Editing a minibinder against glutamate 5-kinase

The target is glutamate 5-kinase.

Target sequence: MGIRDKVQSRLGKAFNTKLSDAVDTFTCSKVTYSGKYNPVTEQYEGEQTVTYQGRGVLFGSYQKDLVKPSDYQADDAKATVLQNEVTAEPQINDVWVTSKGNFKIINIGADPTDSIWKVQLRRA

Starting binder sequence: SDAIEELMELLDELIEAYRRRDADRMEEALDELEDVFFENFDDPDDQNRFLEFVPELSGFFSSIDEEDFRSDKPSMDIAFDELKAFLEELAKNN

Here is the predicted structure of the unmutated complex.
């Protein structure tokens, strides 16, 4: 078992137990295209809907951070999300549907072990 | 507070286990740190900051041979100092 798997198992146990009251779920549905642009129809071909879901501590803030992210607004939420529970890679501009409303991904990064997503969310 | 004193003691135990290359004790100490922290601190800002330490600390379980230990030690010392500073910040706010 590699280090990424160990970290993800450890955090999954915490999300299931001591953190369960702080952990919220999200879903995202988005349209992707696998085909070529058709200049006659002015549309991309191969339209597909991709849906993914996950969970995390979604509603922290950046108020205690010494360095704010570059496109920062005061009501942005700082989210910690476990990577192995999300079936697609979240992208900037994806909209997450949560228990507290809809949030758009402004920025996303990972920790050095590639175990969590660190996500800047903005109410949409 | 009593919770923060316990967290500081557990951090010392984690550091000592790392120095002895005792992976089982490191894992136990980190489990105890997580349990005490999440039972006593419910501010999502603090929870998210603590969660950033967990992947980094867990990574040191793989540093049990001497070559990996020597190459990882500068980064591990920084992680321990940063976690200690975080706990000291919590103590000032409580």
């Amino acid at each position: 078992m590699g280090i990424r798997d160990k970290v993800q198992s450890r955090l999954g146990k915490a999300f299931n137990t001591k953190l369960s009251d702080a952990v919220d779920t999200f879903t995202c549905s988005k349209v992707t295209y696998s085909g070529k642009y058709n200049p006659v129809t002015e549309q991309y071909e191969g339209e597909q809907t991709v849906t993914y879901q996950g969970r995390g501590v979604l509603f922290g803030s950046y108020q205690k951070d010494l360095v704010k992210p570059s496109d920062y607004q005061a009501d942005d939420a700082k989210a910690t999300v476990l990577q192995n529970e999300v079936t697609a890679e979240p992208q900037i501009n994806d909209v997450w549907v949560t228990s507290k409303g809809n949030f758009k991904i402004i920025n996303i990064g990972a920790d050095p072990t590639d175990s969590i997503w660190k996500v800047q969310l903005r109410r949409a | 507070s009593d919770a923060i004193e316990e967290l500081m003691e557990l951090l010392d135990e984690l550091i000592e286990a790392y120095r002895r290359r005792d992976a089982d004790r490191m894992e136990e100490a980190l489990d105890e740190l997580e349990d005490v922290f999440f039972e006593n601190f419910d501010d999502p800002d603090d929870q998210n900051r603590f969660l950033e330490f967990v992947p980094e600390l867990s990574g040191f379980f793989s540093s049990i041979d001497e070559e990996d230990f020597r190459s990882d030690k500068p980064s591990m010392d920084i992680a321990f100092d940063e976690l200690k500073a975080f706990l000291e910040e919590l103590a000032k706010n409580n």

Every structure and binding outcome described here is computed, not measured.

It is the binder edit p.Pro55Ala that comes first: predicted binding improves. In the binder's third helix, Pro55 rests against the target's Val7, Asp111 and Thr113, while alanine only grazes these and Leu11. Proline strains a helix, so relief of that strain may outweigh the lost contact. The binder's Glu52 also gains a salt bridge to target Lys118. This candidate becomes the parent sequence.

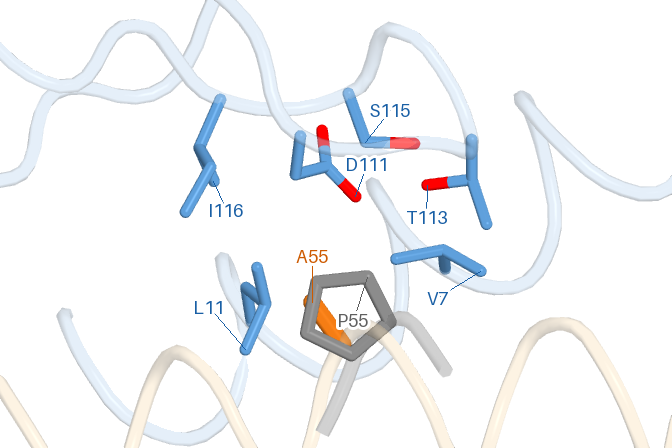
The edit p.Pro55Ala near target Val7, Leu11, Asp111 and Thr113, with the old side chain gray, the new one orange and target residues blue. Dashes in these pictures mark polar contacts in a single prediction; the description keeps to bonds found in a majority of the models.

With p.Asp43Glu and p.Ser63Gly, predicted affinity falls, and the parent sequence stays. Asp43, in a binder loop, forms a salt bridge with target Lys64 that the longer glutamate fails to keep. Position 63 only brushes target Ile3 either way, though glycine could loosen the helix. Either edit may be responsible.

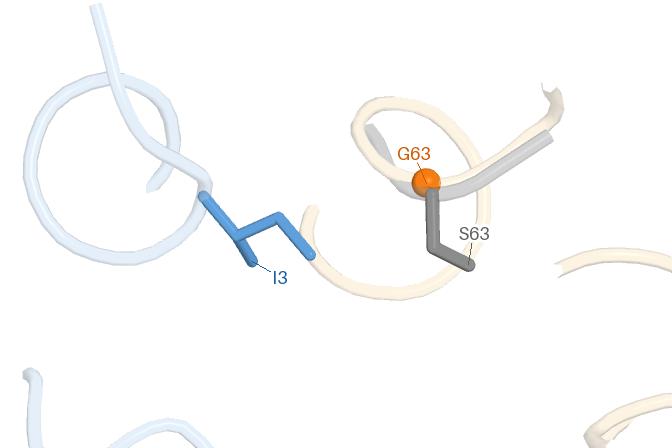
The edit p.Ser63Gly beside target Ile3.

Next, p.Ala55His with p.Ser62Asp, modelled against the target: probably a large impairment. The candidate cannot be placed reliably and is dropped. Histidine may crowd the space by target Val7 and Leu11, while aspartate puts a charge where Ser62 meets the target's hydrophobic Ile3.

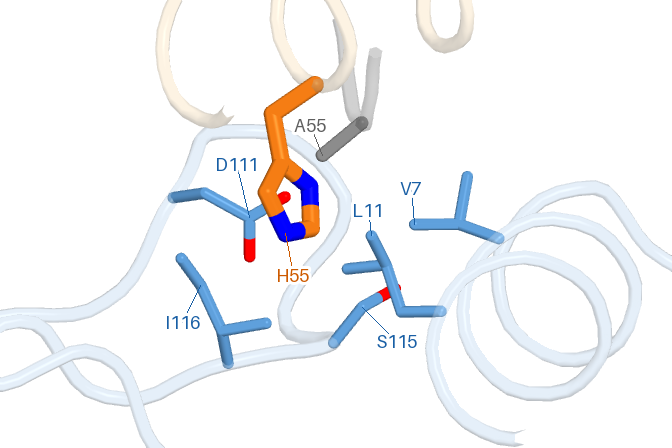
The edit p.Ala55His near target Val7, Leu11 and Asp111.

For p.Arg49Tyr, the prediction is that binding worsens. Arg49, in the third helix, skims target Lys64, and tyrosine just reaches Asp65 and Lys78 instead. The binder's Pro44 loses touch with target Gly60, but such small shifts do not clearly explain the result. Arg49 stays.

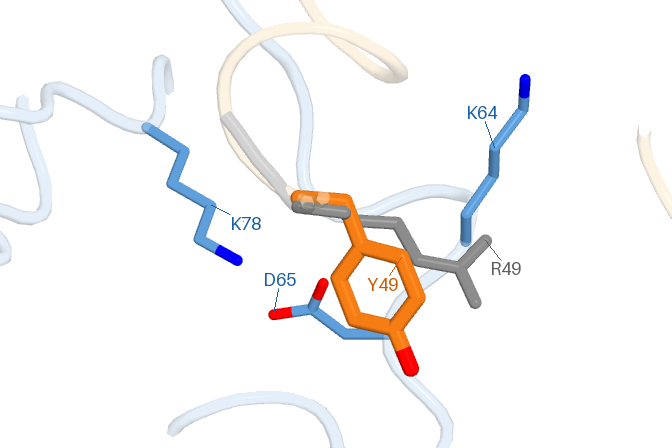
The edit p.Arg49Tyr near target Lys64, Asp65 and Lys78.

With p.Asp46Tyr, computed affinity falls. Asp46, early in the third helix, pairs its negative charge with target Lys64. The neutral tyrosine ring hardly meets that lysine, so the missing salt bridge is the likely cost. The parent sequence keeps its aspartate.

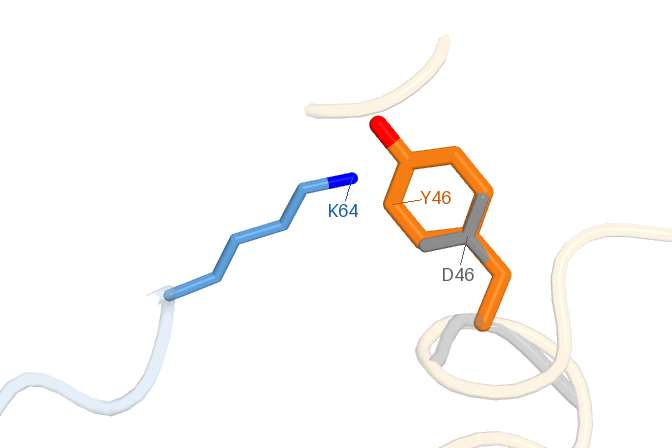
The edit p.Asp46Tyr beside target Lys64.

The edit p.Ala55Leu on its own: a large predicted impairment, with no trustworthy placement on the target. Leucine suits both helices and hydrophobic neighbors like target Val7 and Leu11, so size is the likelier problem, as it may be for histidine. Ala55 remains.

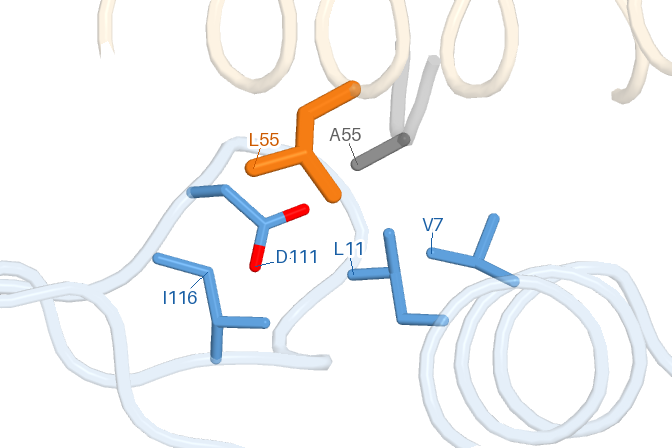
The edit p.Ala55Leu near target Val7, Leu11 and Asp111.

In the case of p.Leu51Val, modelled binding worsens sharply. From the third helix, Leu51 reaches the target's Phe15, Leu19 and Thr80. Valine keeps Thr80 and picks up Leu11, but lets go of Phe15 and Leu19. It seems too short for this hydrophobic patch, and is not kept.

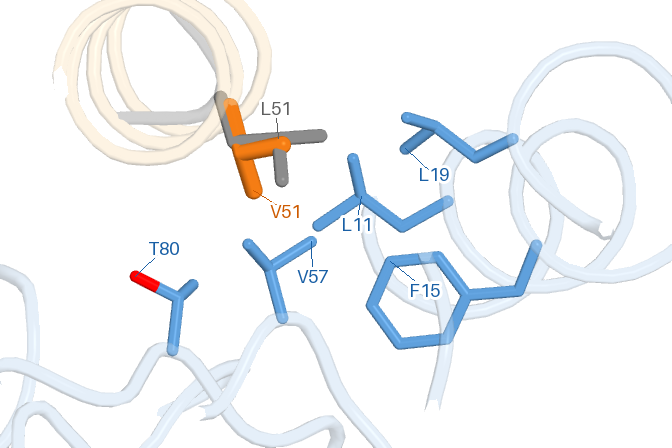
The edit p.Leu51Val among target Leu11, Phe15, Leu19 and Thr80.

With p.Pro44Leu and p.Ser58Gln, predicted affinity rises. At the start of the third helix, leucine keeps proline's contact with target Phe59 but not Gly60. Further along, Ser58 lies against target Val7, whereas the longer glutamine spans Lys6, Val7 and Arg10 and hydrogen-bonds to the arginine. That reach plausibly helps, though the edits are not tested apart. Both enter the parent sequence.

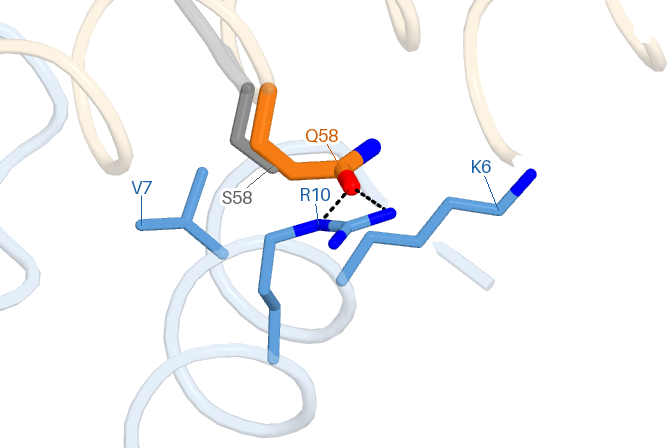
The edit p.Ser58Gln beside target Lys6, Val7 and Arg10.

Then p.Val54Phe, modelled against the target: probably a severe impairment. Val54, midway along the third helix, nestles against target Arg10 and Leu11, and phenylalanine keeps only Arg10. The binder also loses contacts from Leu30 to target Arg10, Leu44 to Phe59 and Glu52 to Lys118, suggesting that the ring pushes the partners out of alignment. Val54 stays.

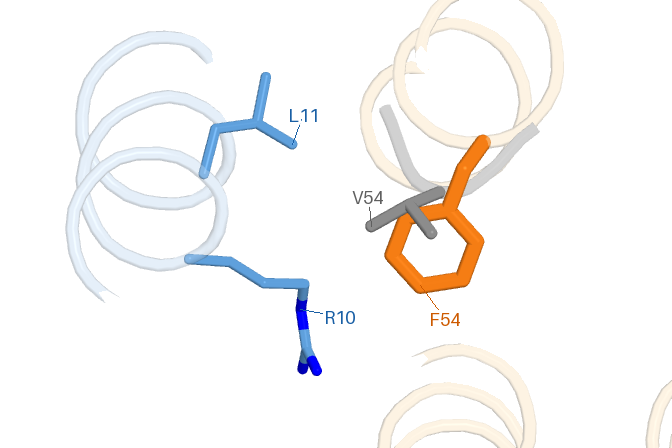
The edit p.Val54Phe beside target Arg10 and Leu11.

For the pair p.Glu52Asp and p.Ala55Pro, predicted binding worsens. The shorter aspartate keeps the salt bridge to target Lys118 but no longer lies along its side chain. Proline again meets target Val7 and Asp111, while the binder's Leu51 loses target Phe15. The result fits the earlier preference for alanine, though aspartate may contribute. Neither is retained.

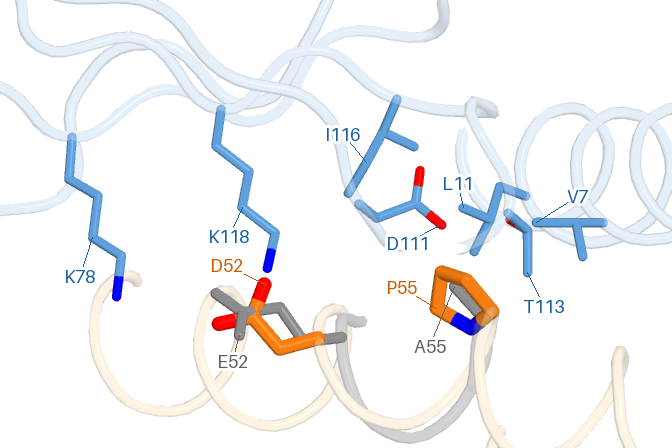
The edits p.Glu52Asp and p.Ala55Pro near target Val7, Asp111 and Lys118.

With p.Gln47Ile and p.Val54Ile, expected affinity stays about where it was. Ile47 leans on target Leu19 as glutamine does, and Ile54 keeps valine's contacts with target Arg10 and Leu11. Position 54 apparently tolerates a little extra bulk, though a gain and a loss could be cancelling. The parent sequence is unchanged.

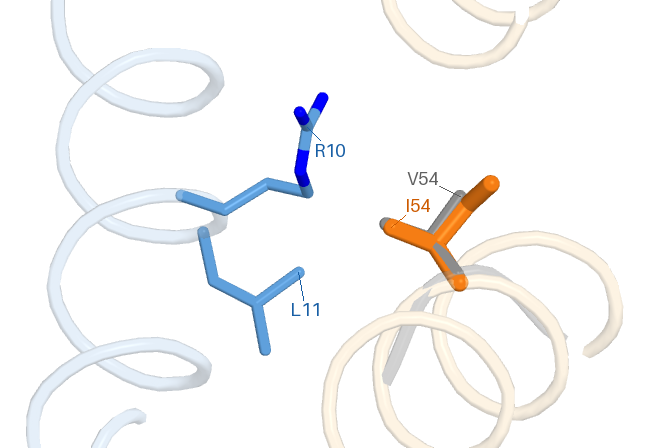
The edit p.Val54Ile beside target Arg10 and Leu11.

The combination of p.Asp45Leu and p.Ala55Leu: a large predicted impairment, with no dependable bound structure. Asp45 hydrogen-bonds to the backbone and side chain of target Ser61, which a leucine side chain cannot do. But Leu55 is already disruptive alone, so this discarded candidate says little about position 45.

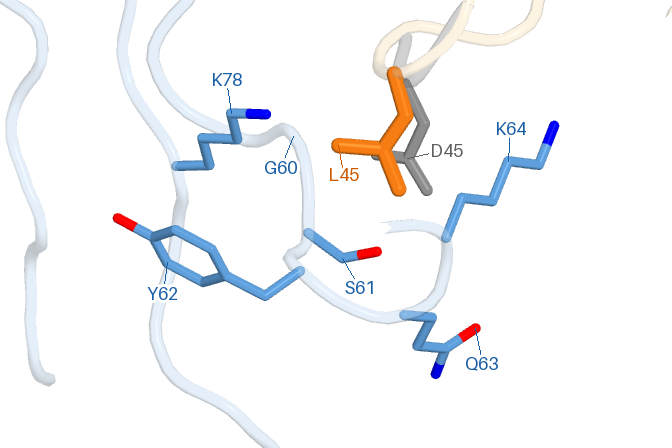
The edit p.Asp45Leu near target Ser61 and Lys64, with the variant laid onto the earlier design's pose.

When p.Met26Ala comes with p.Asn48Gln, predicted binding improves. Position 26, in the second helix, makes no lasting target contact either way. Gln48 keeps asparagine's hydrogen bonds to target Thr80 and the Lys78 backbone, and adds one to the Val57 backbone. The longer amide seems to suit these strands, although Ala26 could help indirectly. The binder's Leu44 now also meets target Val57 and Gly60, and Glu27 moves its salt bridge from target Arg10 to Lys6. This becomes the parent sequence.

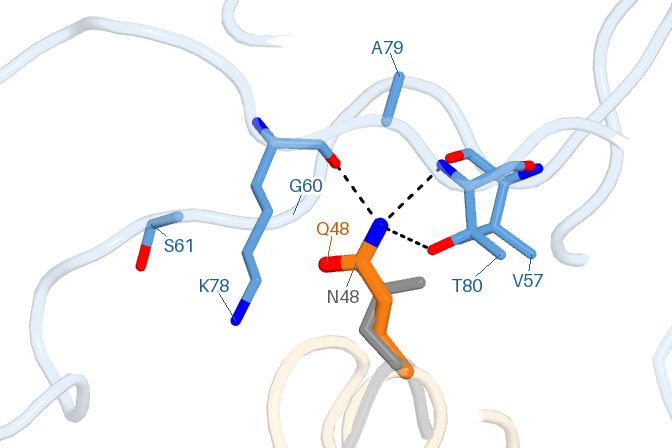
The edit p.Asn48Gln beside target Val57, Lys78 and Thr80.

With p.Ala55Pro and p.Gly59Leu, computed affinity falls. Proline trades alanine's contact with target Leu11 for Val7 and Asp111. A helical turn away, leucine settles against target Ile3 and Thr113, which glycine only skirts. Proline may again be the liability, leaving leucine's own effect unknown. Neither edit carries forward.

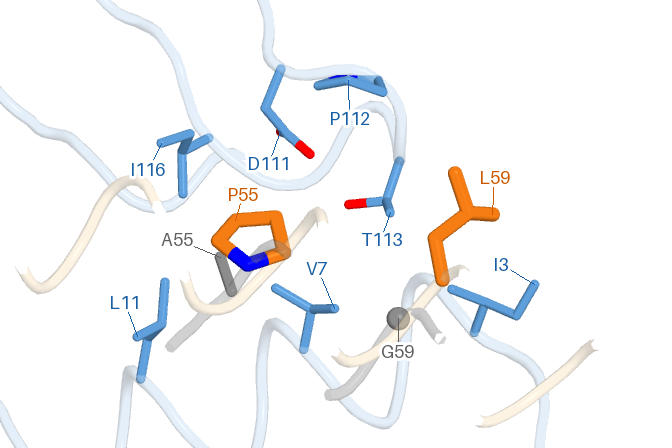
The edits p.Ala55Pro and p.Gly59Leu near target Ile3, Val7, Asp111 and Thr113.

Now p.Glu27Tyr with p.Leu44Lys, modelled against the target: probably a major impairment. No credible complex emerges, and both are dropped. Tyrosine removes the charge that pairs with target Lys6, while lysine brings a charge to the nonpolar surface of target Val57 and Phe59. Either could be damaging.

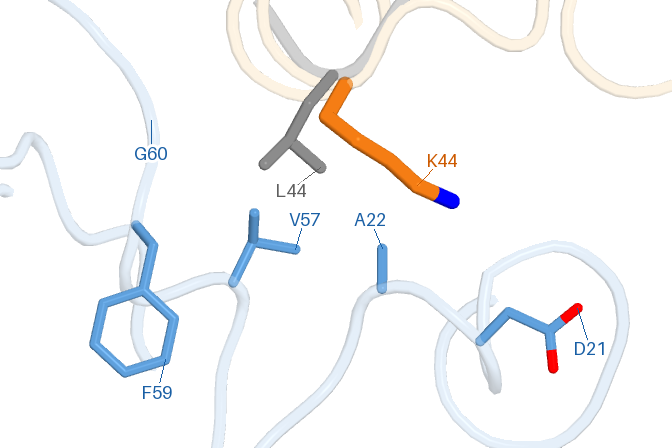
The edit p.Leu44Lys near target Val57, Phe59 and Gly60.

As for p.Phe38Leu and p.Ser63Pro, modelled binding worsens. In the second helix, leucine still meets target Lys18 and Leu19, though with a smaller side chain. Proline sits closer to target Ile3 than serine does but may distort the third helix. The binder's Glu27 also switches its salt bridge back to target Arg10. The contacts single out no cause, and the parent sequence stands.

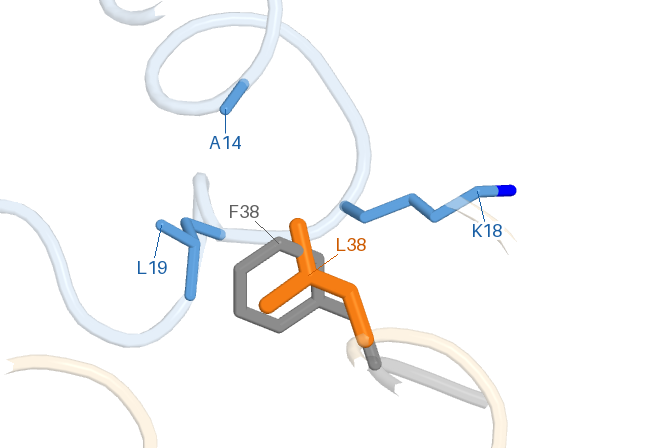
The edit p.Phe38Leu near target Ala14, Lys18 and Leu19.

With p.Asp45Asn and p.Gln48Asn, predicted affinity falls. Asn45 abandons target Ser61 and hydrogen-bonds to Lys78 instead, while Asn48 lacks glutamine's bond to the target's Val57 backbone. Both losses plausibly matter, and neither edit is kept.

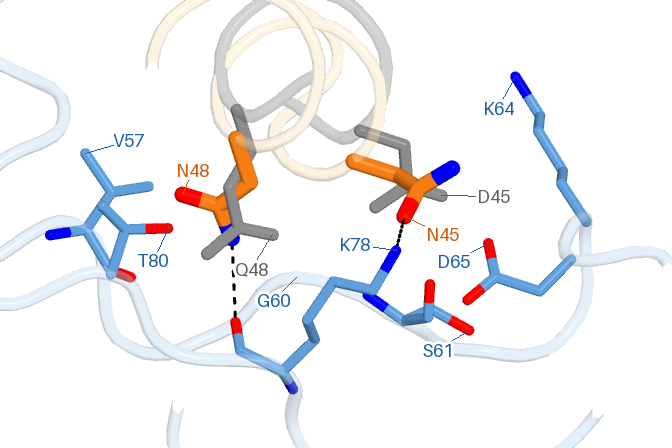
The edits p.Asp45Asn and p.Gln48Asn near target Val57, Ser61, Lys78 and Thr80.

The pairing of p.Glu27Ile and p.Asp35Arg: a large predicted impairment. Both sit in the second helix. Ile27 touches target Val7 but gives up the salt bridge to Lys6 and a backbone hydrogen bond with Arg10. Arg35 still lies against target Lys18, but replaces an attraction with like charges. The lost charge pairing probably explains the drop, and the parent sequence stays.

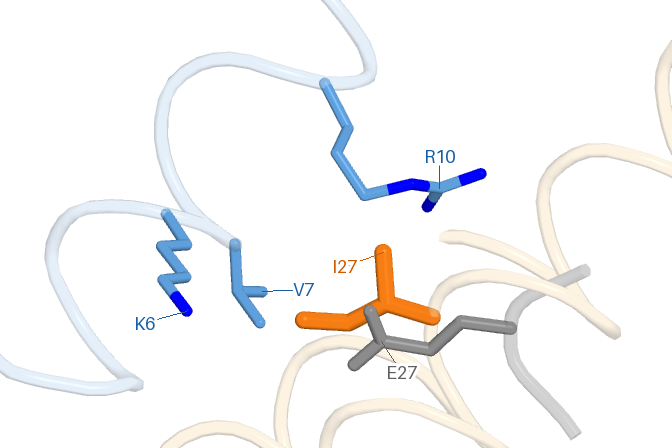
The edit p.Glu27Ile near target Lys6, Val7 and Arg10.

The best design overall carries p.Met26Ala, p.Pro44Leu, p.Asn48Gln, p.Pro55Ala and p.Ser58Gln. It is predicted to bind far better than the starting binder, with a confidently modelled interface.

Final binder sequence: SDAIEELMELLDELIEAYRRRDADRAEEALDELEDVFFENFDDLDDQQRFLEFVAELQGFFSSIDEEDFRSDKPSMDIAFDELKAFLEELAKNN

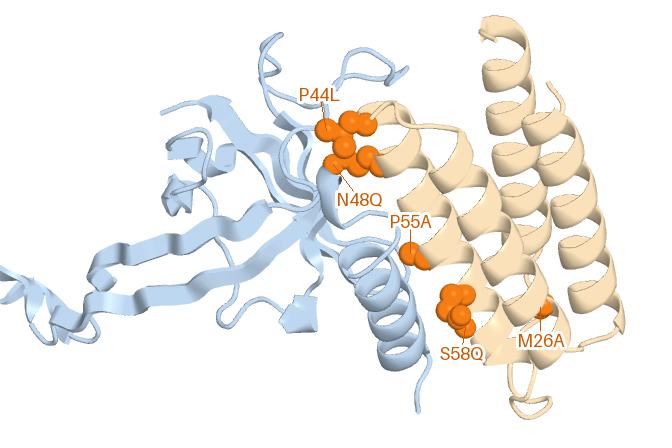
The final complex, with the target pale blue, the binder pale orange and side chains that differ from the start as orange spheres.

The predictions favor a binder that meets this target's positive charges with acidic side chains: binder Glu27 for target Lys6, Asp31 and Glu34 for Arg10, Asp35 for Lys18, Asp43 and Asp46 for Lys64, and Glu52 for Lys118. They also favor hydrogen bonds from binder Asp45 to target Ser61, Gln48 to the strands carrying Val57, Lys78 and Thr80, and Gln58 to Arg10. Many of these preferences rest on paired edits, and the binder's Asp31 and Glu34 are never varied.

The favored hydrophobic residues are closely sized: binder Leu44 by target Val57 and Phe59, Phe38 and Leu51 by target Leu19, and valine or perhaps isoleucine at binder position 54 with alanine at 55, both by target Leu11. The predictions argue against proline or bulk at 55, an aromatic ring at 54, shortening Leu51, and giving up the acids that face the target's lysines.